Q: What surface does the nanobody cover on its target, the L-xylulose reductase-like protein from Mya arenaria? These are the starting sequences.

Target: MSLNLKGKKFLVTGAGRGIGRELVKALNKEECIVYALNRSKEPLDTLVQELPAVVPLHVDLEDWEATRALLESIEVLDGVVNNAGLADLPSTSVLECSKKFMNKVVDCQVFGAINTMQVVAKKDDRGRSARVVREHYVKRLIEEGSPLDIVFTSRTPCGRVPEVSEVVVPIMYLLSDMSSMVSGTNQVVDGGMLSSFITQL

Nanobody: QVQLVESGGGLVQAGGSLRLSCAASGIPVSTYDMAWYRQDPGKQRALVARITNRGRTEYDDSVKGRFTISRDNAKNTVHLQMNSLKPEDTAVYYCNAENPFYPLEYWGQGTQVTVSS

Modelled complex:
Amino acid sequence: MSLNLKGKKFLVTGAGRGIGRELVKALNKEECIVYALNRSKEPLDTLVQELPAVVPLHVDLEDWEATRALLESIEVLDGVVNNAGLADLPSTSVLECSKKFMNKVVDCQVFGAINTMQVVAKKDDRGRSARVVREHYVKRLIEEGSPLDIVFTSRTPCGRVPEVSEVVVPIMYLLSDMSSMVSGTNQVVDGGMLSSFITQL
Amino acid sequence: QVQLVESGGGLVQAGGSLRLSCAASGIPVSTYDMAWYRQDPGKQRALVARITNRGRTEYDDSVKGRFTISRDNAKNTVHLQMNSLKPEDTAVYYCNAENPFYPLEYWGQGTQVTVSS
């Protein structure tokens, strides 16, 4: 059975790489109309070159007015995936975080997501609101063989972190009408890590 | 592969009607500003009619009231209904798709419209 996504209209933020980019490709394969939003232009150029049907939106979510103006100019959406996050920002330790850096994180990940939701929460002709999914994916922050990779691999009952495709499919389910009674939940895709008591390292 | 394929051109007598069609593949017409342009020999292409991604229409003054642009999102096509045709409407007509959010533009190969007196 398919998720019946054909013709549905979605916005994916942080669409230039990783989960966001793979989700755009998967939604495009389902014949969705996909708006791909990214801060950097080059990943959008390559994405559209590969998938001309994808609609690129080049804007920085930190820019409240520009984001709002751009999103107000597009059609009513069936859903939005807030995927933009820390992977687009320099990593830094908490001991060395400046207030300026913390403000950038909040502006992108909190206010950018809120601004996006405010604009796209407009109801369609049937009185329905867009579905909203917020994505967080650990693997893109973990280098293979690093101490964190060893911790996640050893503490996870499945013995590995999930692949990108294993995260994309649950997102597509949550965007579909098949999840119509799923609201306000946290869908965990972790191979059993959080539900286990593996404490020996 | 983005492709715009025009059809419906041909020879018609003055006062007659033609319906031009533009079939798009590789892009959804619902997300683009779609337009018809005309080209006379030795001249630049000139806008005839446009329909924005939001559905707003714009027409050249010489065709207002006679031509109607429309979009069919289900069939992924754009049409130009040309009524009360005049000999000066004779030209090659091109379908155009312009992305309103990004510097992307596509053109068809054109279709000849000839209006005899």

A: It covers a patch of strands, helices and loops that mixes hydrophobic and charged side chains. All structures and binding outcomes here are computed, with no experiment behind them. Numbering is sequential along each chain, not by an antibody scheme. Replacements are always in the binder, and each mutant is compared with the template, the best design so far.

Q: What does Phe101→Val do?

A: Phe101, in CDR3, rests against the target's Leu57, Leu70, Ser73 and Ile74. The mutant underperforms in silico, with no reliable pose. Valine is probably too short to cover this largely hydrophobic patch.

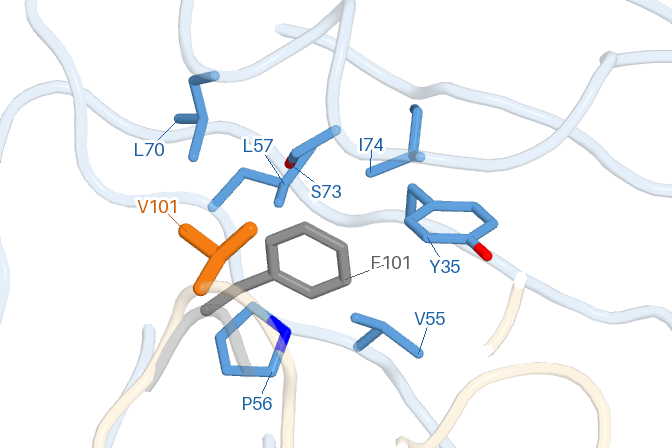
Phe101→Val near target Leu57, Leu70, Ser73 and Ile74, with the old side chain gray, the new one orange and target residues blue. Throughout, dashed lines are the polar contacts of just the one model drawn; some don't hold up in repeat predictions, and the text doesn't count them.

Q: And Pro28→Tyr with Asn53→Phe?

A: Pro28, in CDR1, touches the target's Ala53, while Asn53, in CDR2, grazes its Ser73. The modelled interaction gets stronger, and this becomes the template. Tyr28 reaches target Ile33 as well as Ala53, Phe53 lies against Ser73, and binder Arg54 gains a hydrogen bond to Ser73's backbone. Broader coverage may help, though neither replacement can be credited alone.

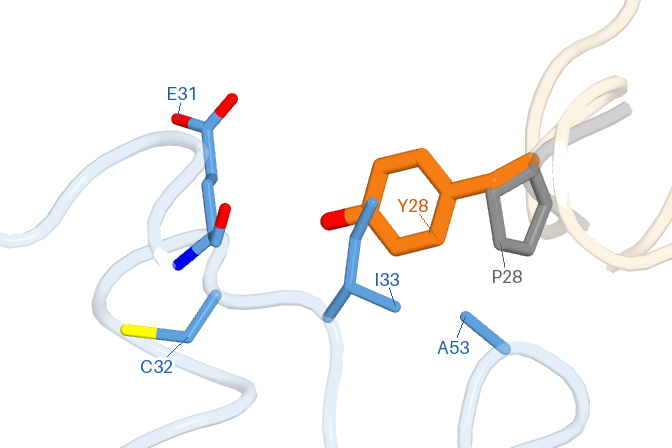
Pro28→Tyr beside target Ile33 and Ala53.

Q: What about Tyr28→Pro with Arg54→Tyr?

A: Tyr28 covers the target's Ile33 and Ala53, and Arg54, in CDR2, touches Ser73 and hydrogen-bonds to its backbone. This pair underperforms in silico, and its placement is uncertain. Proline offers less surface, and tyrosine may not reproduce arginine's bond.

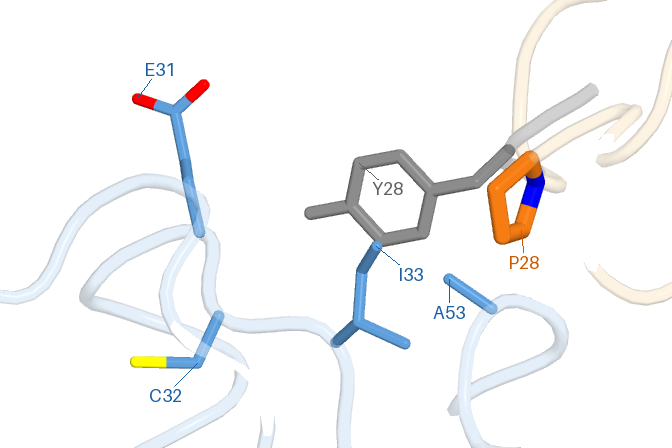
Tyr28→Pro beside target Ile33 and Ala53.

Q: How do Thr31→Ile and Tyr106→Thr fare?

A: Thr31, in CDR1, contacts the target's Val55, and Tyr106, in CDR3, skims its Pro52. The modelled interaction gets weaker, without a dependable pose. These modest contacts do not explain the loss.

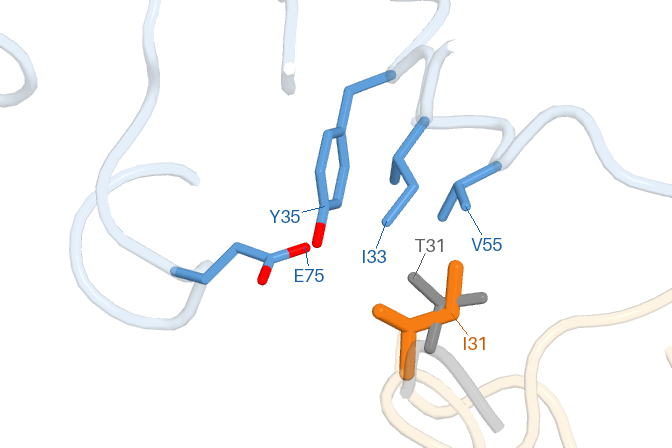
Thr31→Ile near target Ile33, Tyr35 and Val55.

Q: What happens with Tyr102→Arg?

A: Tyr102, in CDR3, lies against the target's Asp45 and Pro56, hydrogen-bonding to both the side chain and backbone of Asp45. The mutant underperforms in silico by a wide margin, and no credible pose emerges. Arginine could in principle pair with aspartate, but charge apparently cannot substitute for a rigid ring bearing a hydroxyl.

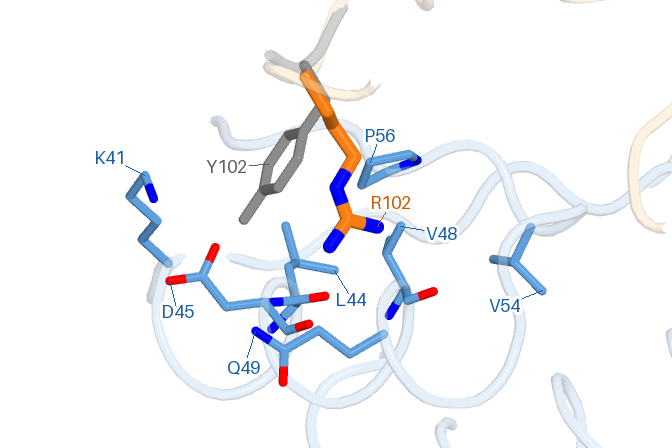
Tyr102→Arg overlaid on the template's pose, near target Leu44, Asp45 and Pro56.

Q: And Glu98→Arg?

A: Glu98, in CDR3, has no lasting contact with the target. The mutant outperforms the template in silico and takes its place. Arg98 makes no lasting contact either, although binder Tyr102 now touches target Leu44. The effect may be indirect, through loop shape or overall charge.

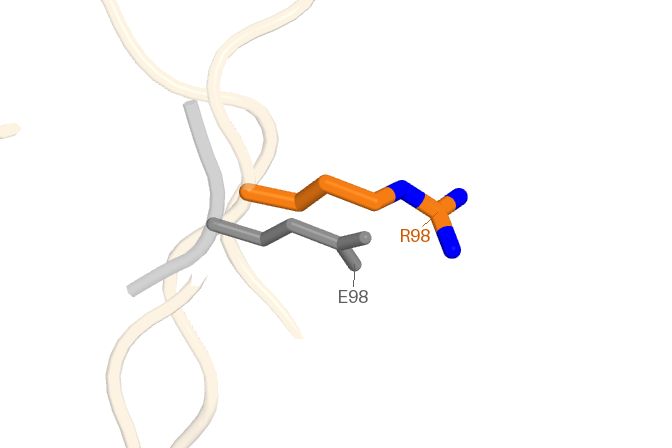
Glu98→Arg, with no target residue close enough to draw.

Q: What comes of Ser30→Gly with Tyr102→Phe?

A: Ser30, in CDR1, brushes the target's Ile33. Tyr102 now sits against its Lys41, Leu44 and Pro56, hydrogen-bonding to the Asp45 side chain and the backbones of Lys41 and Asp45. The modelled interaction gets weaker. Phe102 keeps the packing but loses those bonds, while Gly30 loses contact and binder Tyr32 gains a bond to target Pro52's backbone. The missing hydroxyl is a likely cause, though glycine may contribute.

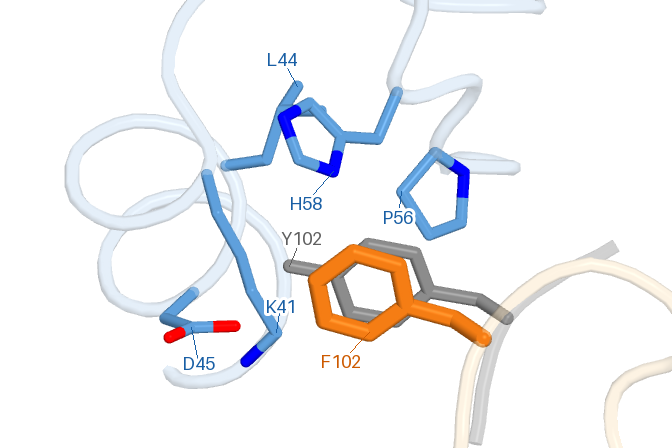
Tyr102→Phe among target Lys41, Leu44, Asp45 and Pro56.

Q: What about Tyr28→Ile with Phe101→Ile?

A: Tyr28 rests on the target's Ile33 and Ala53, and Phe101 on its Val55, Leu57, Leu70, Ser73 and Ile74. In silico the mutant underperforms badly, with no trustworthy placement. Together with the earlier valine at 101, this suggests that branched hydrophobic side chains cannot match a broad ring, although position 28 may share the blame.

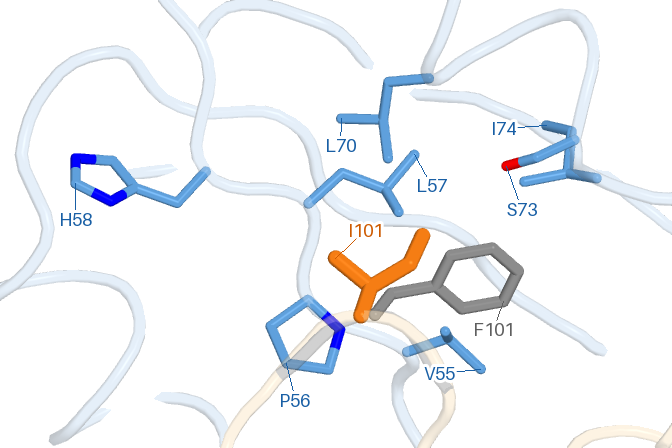
Phe101→Ile overlaid on the template's pose, near target Val55, Leu57, Leu70 and Ile74.

Q: And Arg54→Asp with Tyr102→Ile?

A: Arg54 hydrogen-bonds to the backbone of the target's Glu72 and Ser73, and Tyr102 bonds to its Lys41 and Asp45. The modelled interaction gets much weaker, and the pose is unresolved. Aspartate cannot donate bonds to backbone carbonyls and brings negative charge near Glu72, while isoleucine lacks both ring and hydroxyl. Either could be responsible.

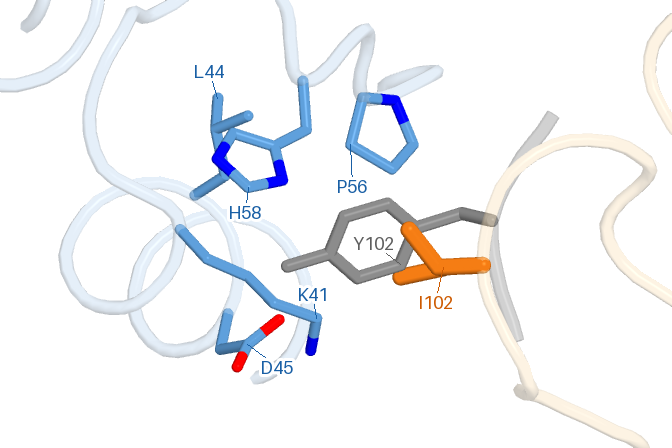
Tyr102→Ile near target Lys41, Leu44, Asp45 and Pro56.

Q: How does Tyr102→Lys with Leu104→Asp do?

A: Tyr102 lies by the target's Lys41, Leu44, Asp45 and Pro56, and Leu104, also in CDR3, touches its Val48. This mutant heavily underperforms in silico and has no reliable pose. Two charged side chains probably suit these partly hydrophobic surroundings poorly.

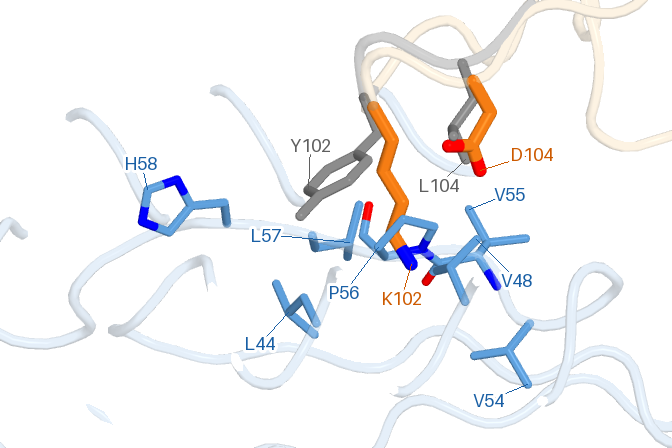
Tyr102→Lys and Leu104→Asp overlaid on the template's pose, near target Leu44, Val48 and Pro56.

Q: What does Arg56→Ser do?

A: Arg56, in CDR2, makes no persistent target contact. The modelled interaction is essentially unchanged, so the template stays. Ser56 makes none either, consistent with a position outside the interface.

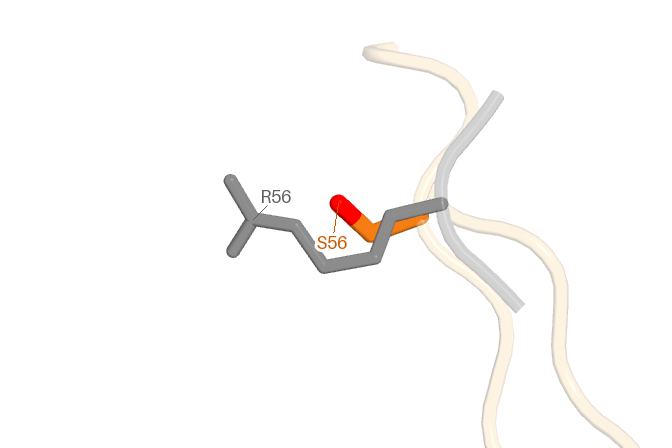
Arg56→Ser, with no target residue near enough to show.

Q: And Gly26→Phe with Tyr28→Leu?

A: In CDR1, Gly26 forms a backbone-to-backbone hydrogen bond with the target's Ala53, and Tyr28 covers that residue and Ile33. The pair underperforms in silico. Phe26 keeps the bond and adds contact with target Pro52, but Leu28 only grazes Ile33 and Ala53. The added ring may not repay the lost one, or the loop may prefer glycine's flexibility.

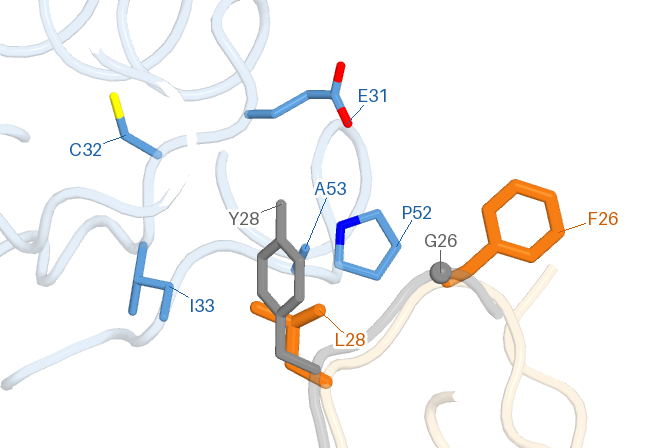
Gly26→Phe and Tyr28→Leu beside target Ile33, Pro52 and Ala53.

Q: What about Tyr102→Glu with Leu104→Asn?

A: Tyr102 bonds to the target's Lys41 and Asp45, and Leu104 leans on its Val48. The modelled interaction becomes far weaker, leaving no convincing pose. Glutamate may be repelled by Asp45, and asparagine is a poor partner for valine. Since positive replacements at 102 also fare badly, losing tyrosine probably matters more than the sign of the charge.

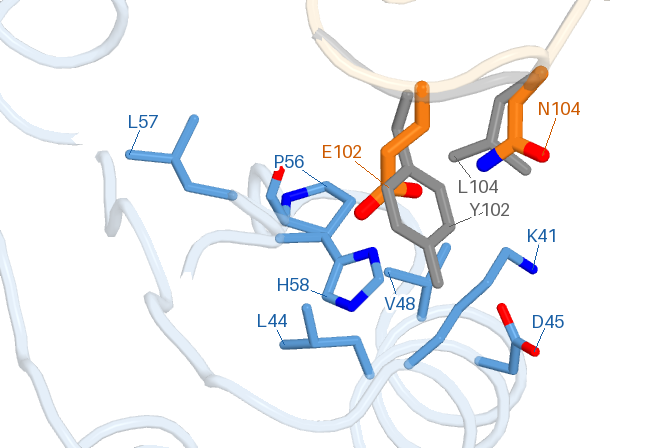
Tyr102→Glu and Leu104→Asn overlaid on the template's pose, near target Lys41, Asp45 and Val48.

Q: How do Tyr28→Asn and Tyr106→Gln fare?

A: Tyr28 spans the target's Ile33 and Ala53, while Tyr106 lightly touches its Pro52. The mutant underperforms in silico. Asn28 scarcely reaches either partner, and Gln106 has no stable contact. As with leucine, a smaller side chain at 28 seems to leave this patch poorly covered, though position 106 could also matter.

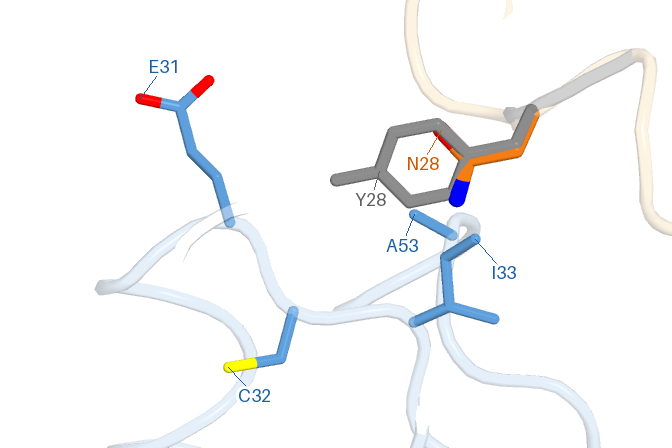
Tyr28→Asn beside target Ile33 and Ala53.

Q: And Arg54→Phe with Tyr102→Arg?

A: Arg54 bonds to the backbone of the target's Glu72 and Ser73, and Tyr102 to its Lys41 and Asp45. The modelled interaction weakens sharply, with no dependable placement. Phenylalanine's ring cannot make arginine's bonds, but Tyr102→Arg alone causes a large loss in an earlier template, so position 54's share is unclear.

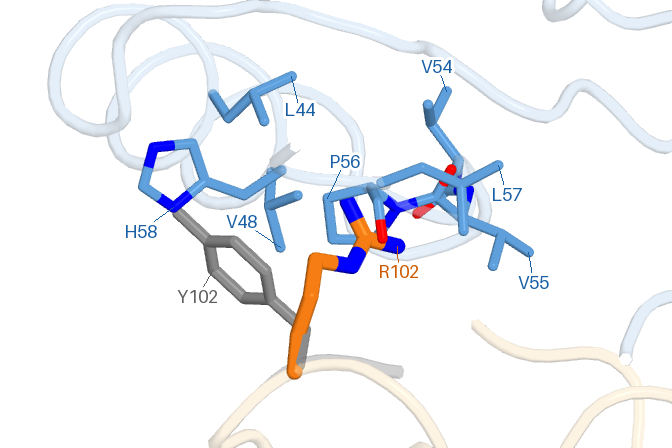
Tyr102→Arg overlaid on the template's pose, near target Leu44, Val48 and Pro56.

Q: What happens with Phe53→Asn and Asn99→Ser?

A: Phe53 rests on the target's Ser73, and Asn99, in CDR3, brushes its Val55 and Pro56. This mutant outperforms the template in silico and replaces it. The restored Asn53 hydrogen-bonds to Ser73's backbone, while Arg54 loses its own bond there. Ser99 has no steady contact, and binder Leu104 now reaches target Pro56. A polar partner may suit Ser73, or the smaller serine may let CDR3 settle, but the two effects cannot be separated.

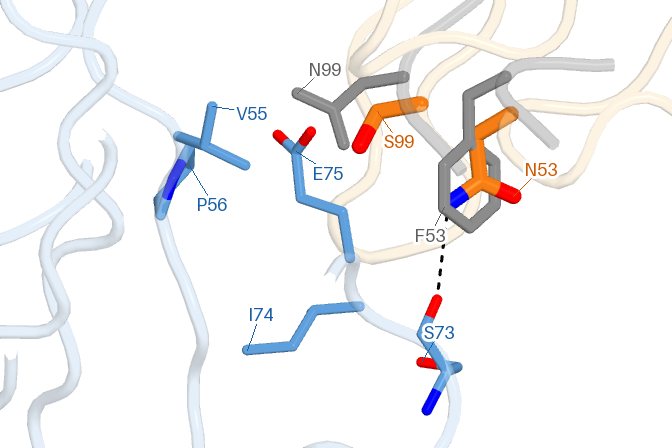
Phe53→Asn and Asn99→Ser near target Val55, Pro56 and Ser73.

Q: Which design is best overall?

A: That mutant, which differs from the start by Pro28→Tyr, Glu98→Arg and Asn99→Ser. It far outperforms the starting design in silico, although its predicted interface carries only moderate confidence.

Final sequence: QVQLVESGGGLVQAGGSLRLSCAASGIYVSTYDMAWYRQDPGKQRALVARITNRGRTEYDDSVKGRFTISRDNAKNTVHLQMNSLKPEDTAVYYCNARSPFYPLEYWGQGTQVTVSS

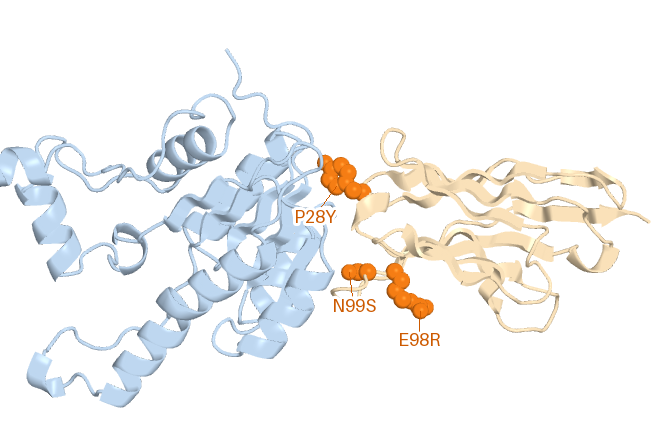
The whole final complex, with the target pale blue, the binder pale orange and side chains that differ from the start as orange spheres.

Q: What does this target want from a binder?

A: The predictions favor two aromatic anchors in CDR3. Phenylalanine at 101 covers the target's Tyr35, Val55, Leu57, Ser73 and Ile74. Tyrosine at 102 sets its ring against Lys41, Leu44, Pro56 and His58 while hydrogen-bonding to Asp45 and the Lys41 backbone. Nearby, leucine at 104 supplies a hydrophobic partner for target Val48 and Pro56.

In CDR1, they favor a large ring at 28 over the target's Ile33 and Ala53, with binder Gly26 bonding to Ala53's backbone and Thr31 against Val55. In CDR2, the hydrogen-bond donors Asn53 and Arg54 suit the target backbone at Ser73 and Glu72. These preferences are less certain, since they come from paired replacements. Arginine at 98 is favored over glutamate despite making no steady contact, and position 56 tolerates serine.

The predictions argue against small branched side chains at 101 and against giving up tyrosine at 102, especially for a charged residue. More tentatively, they disfavor shrinking 28, removing arginine at 54 or making 104 polar.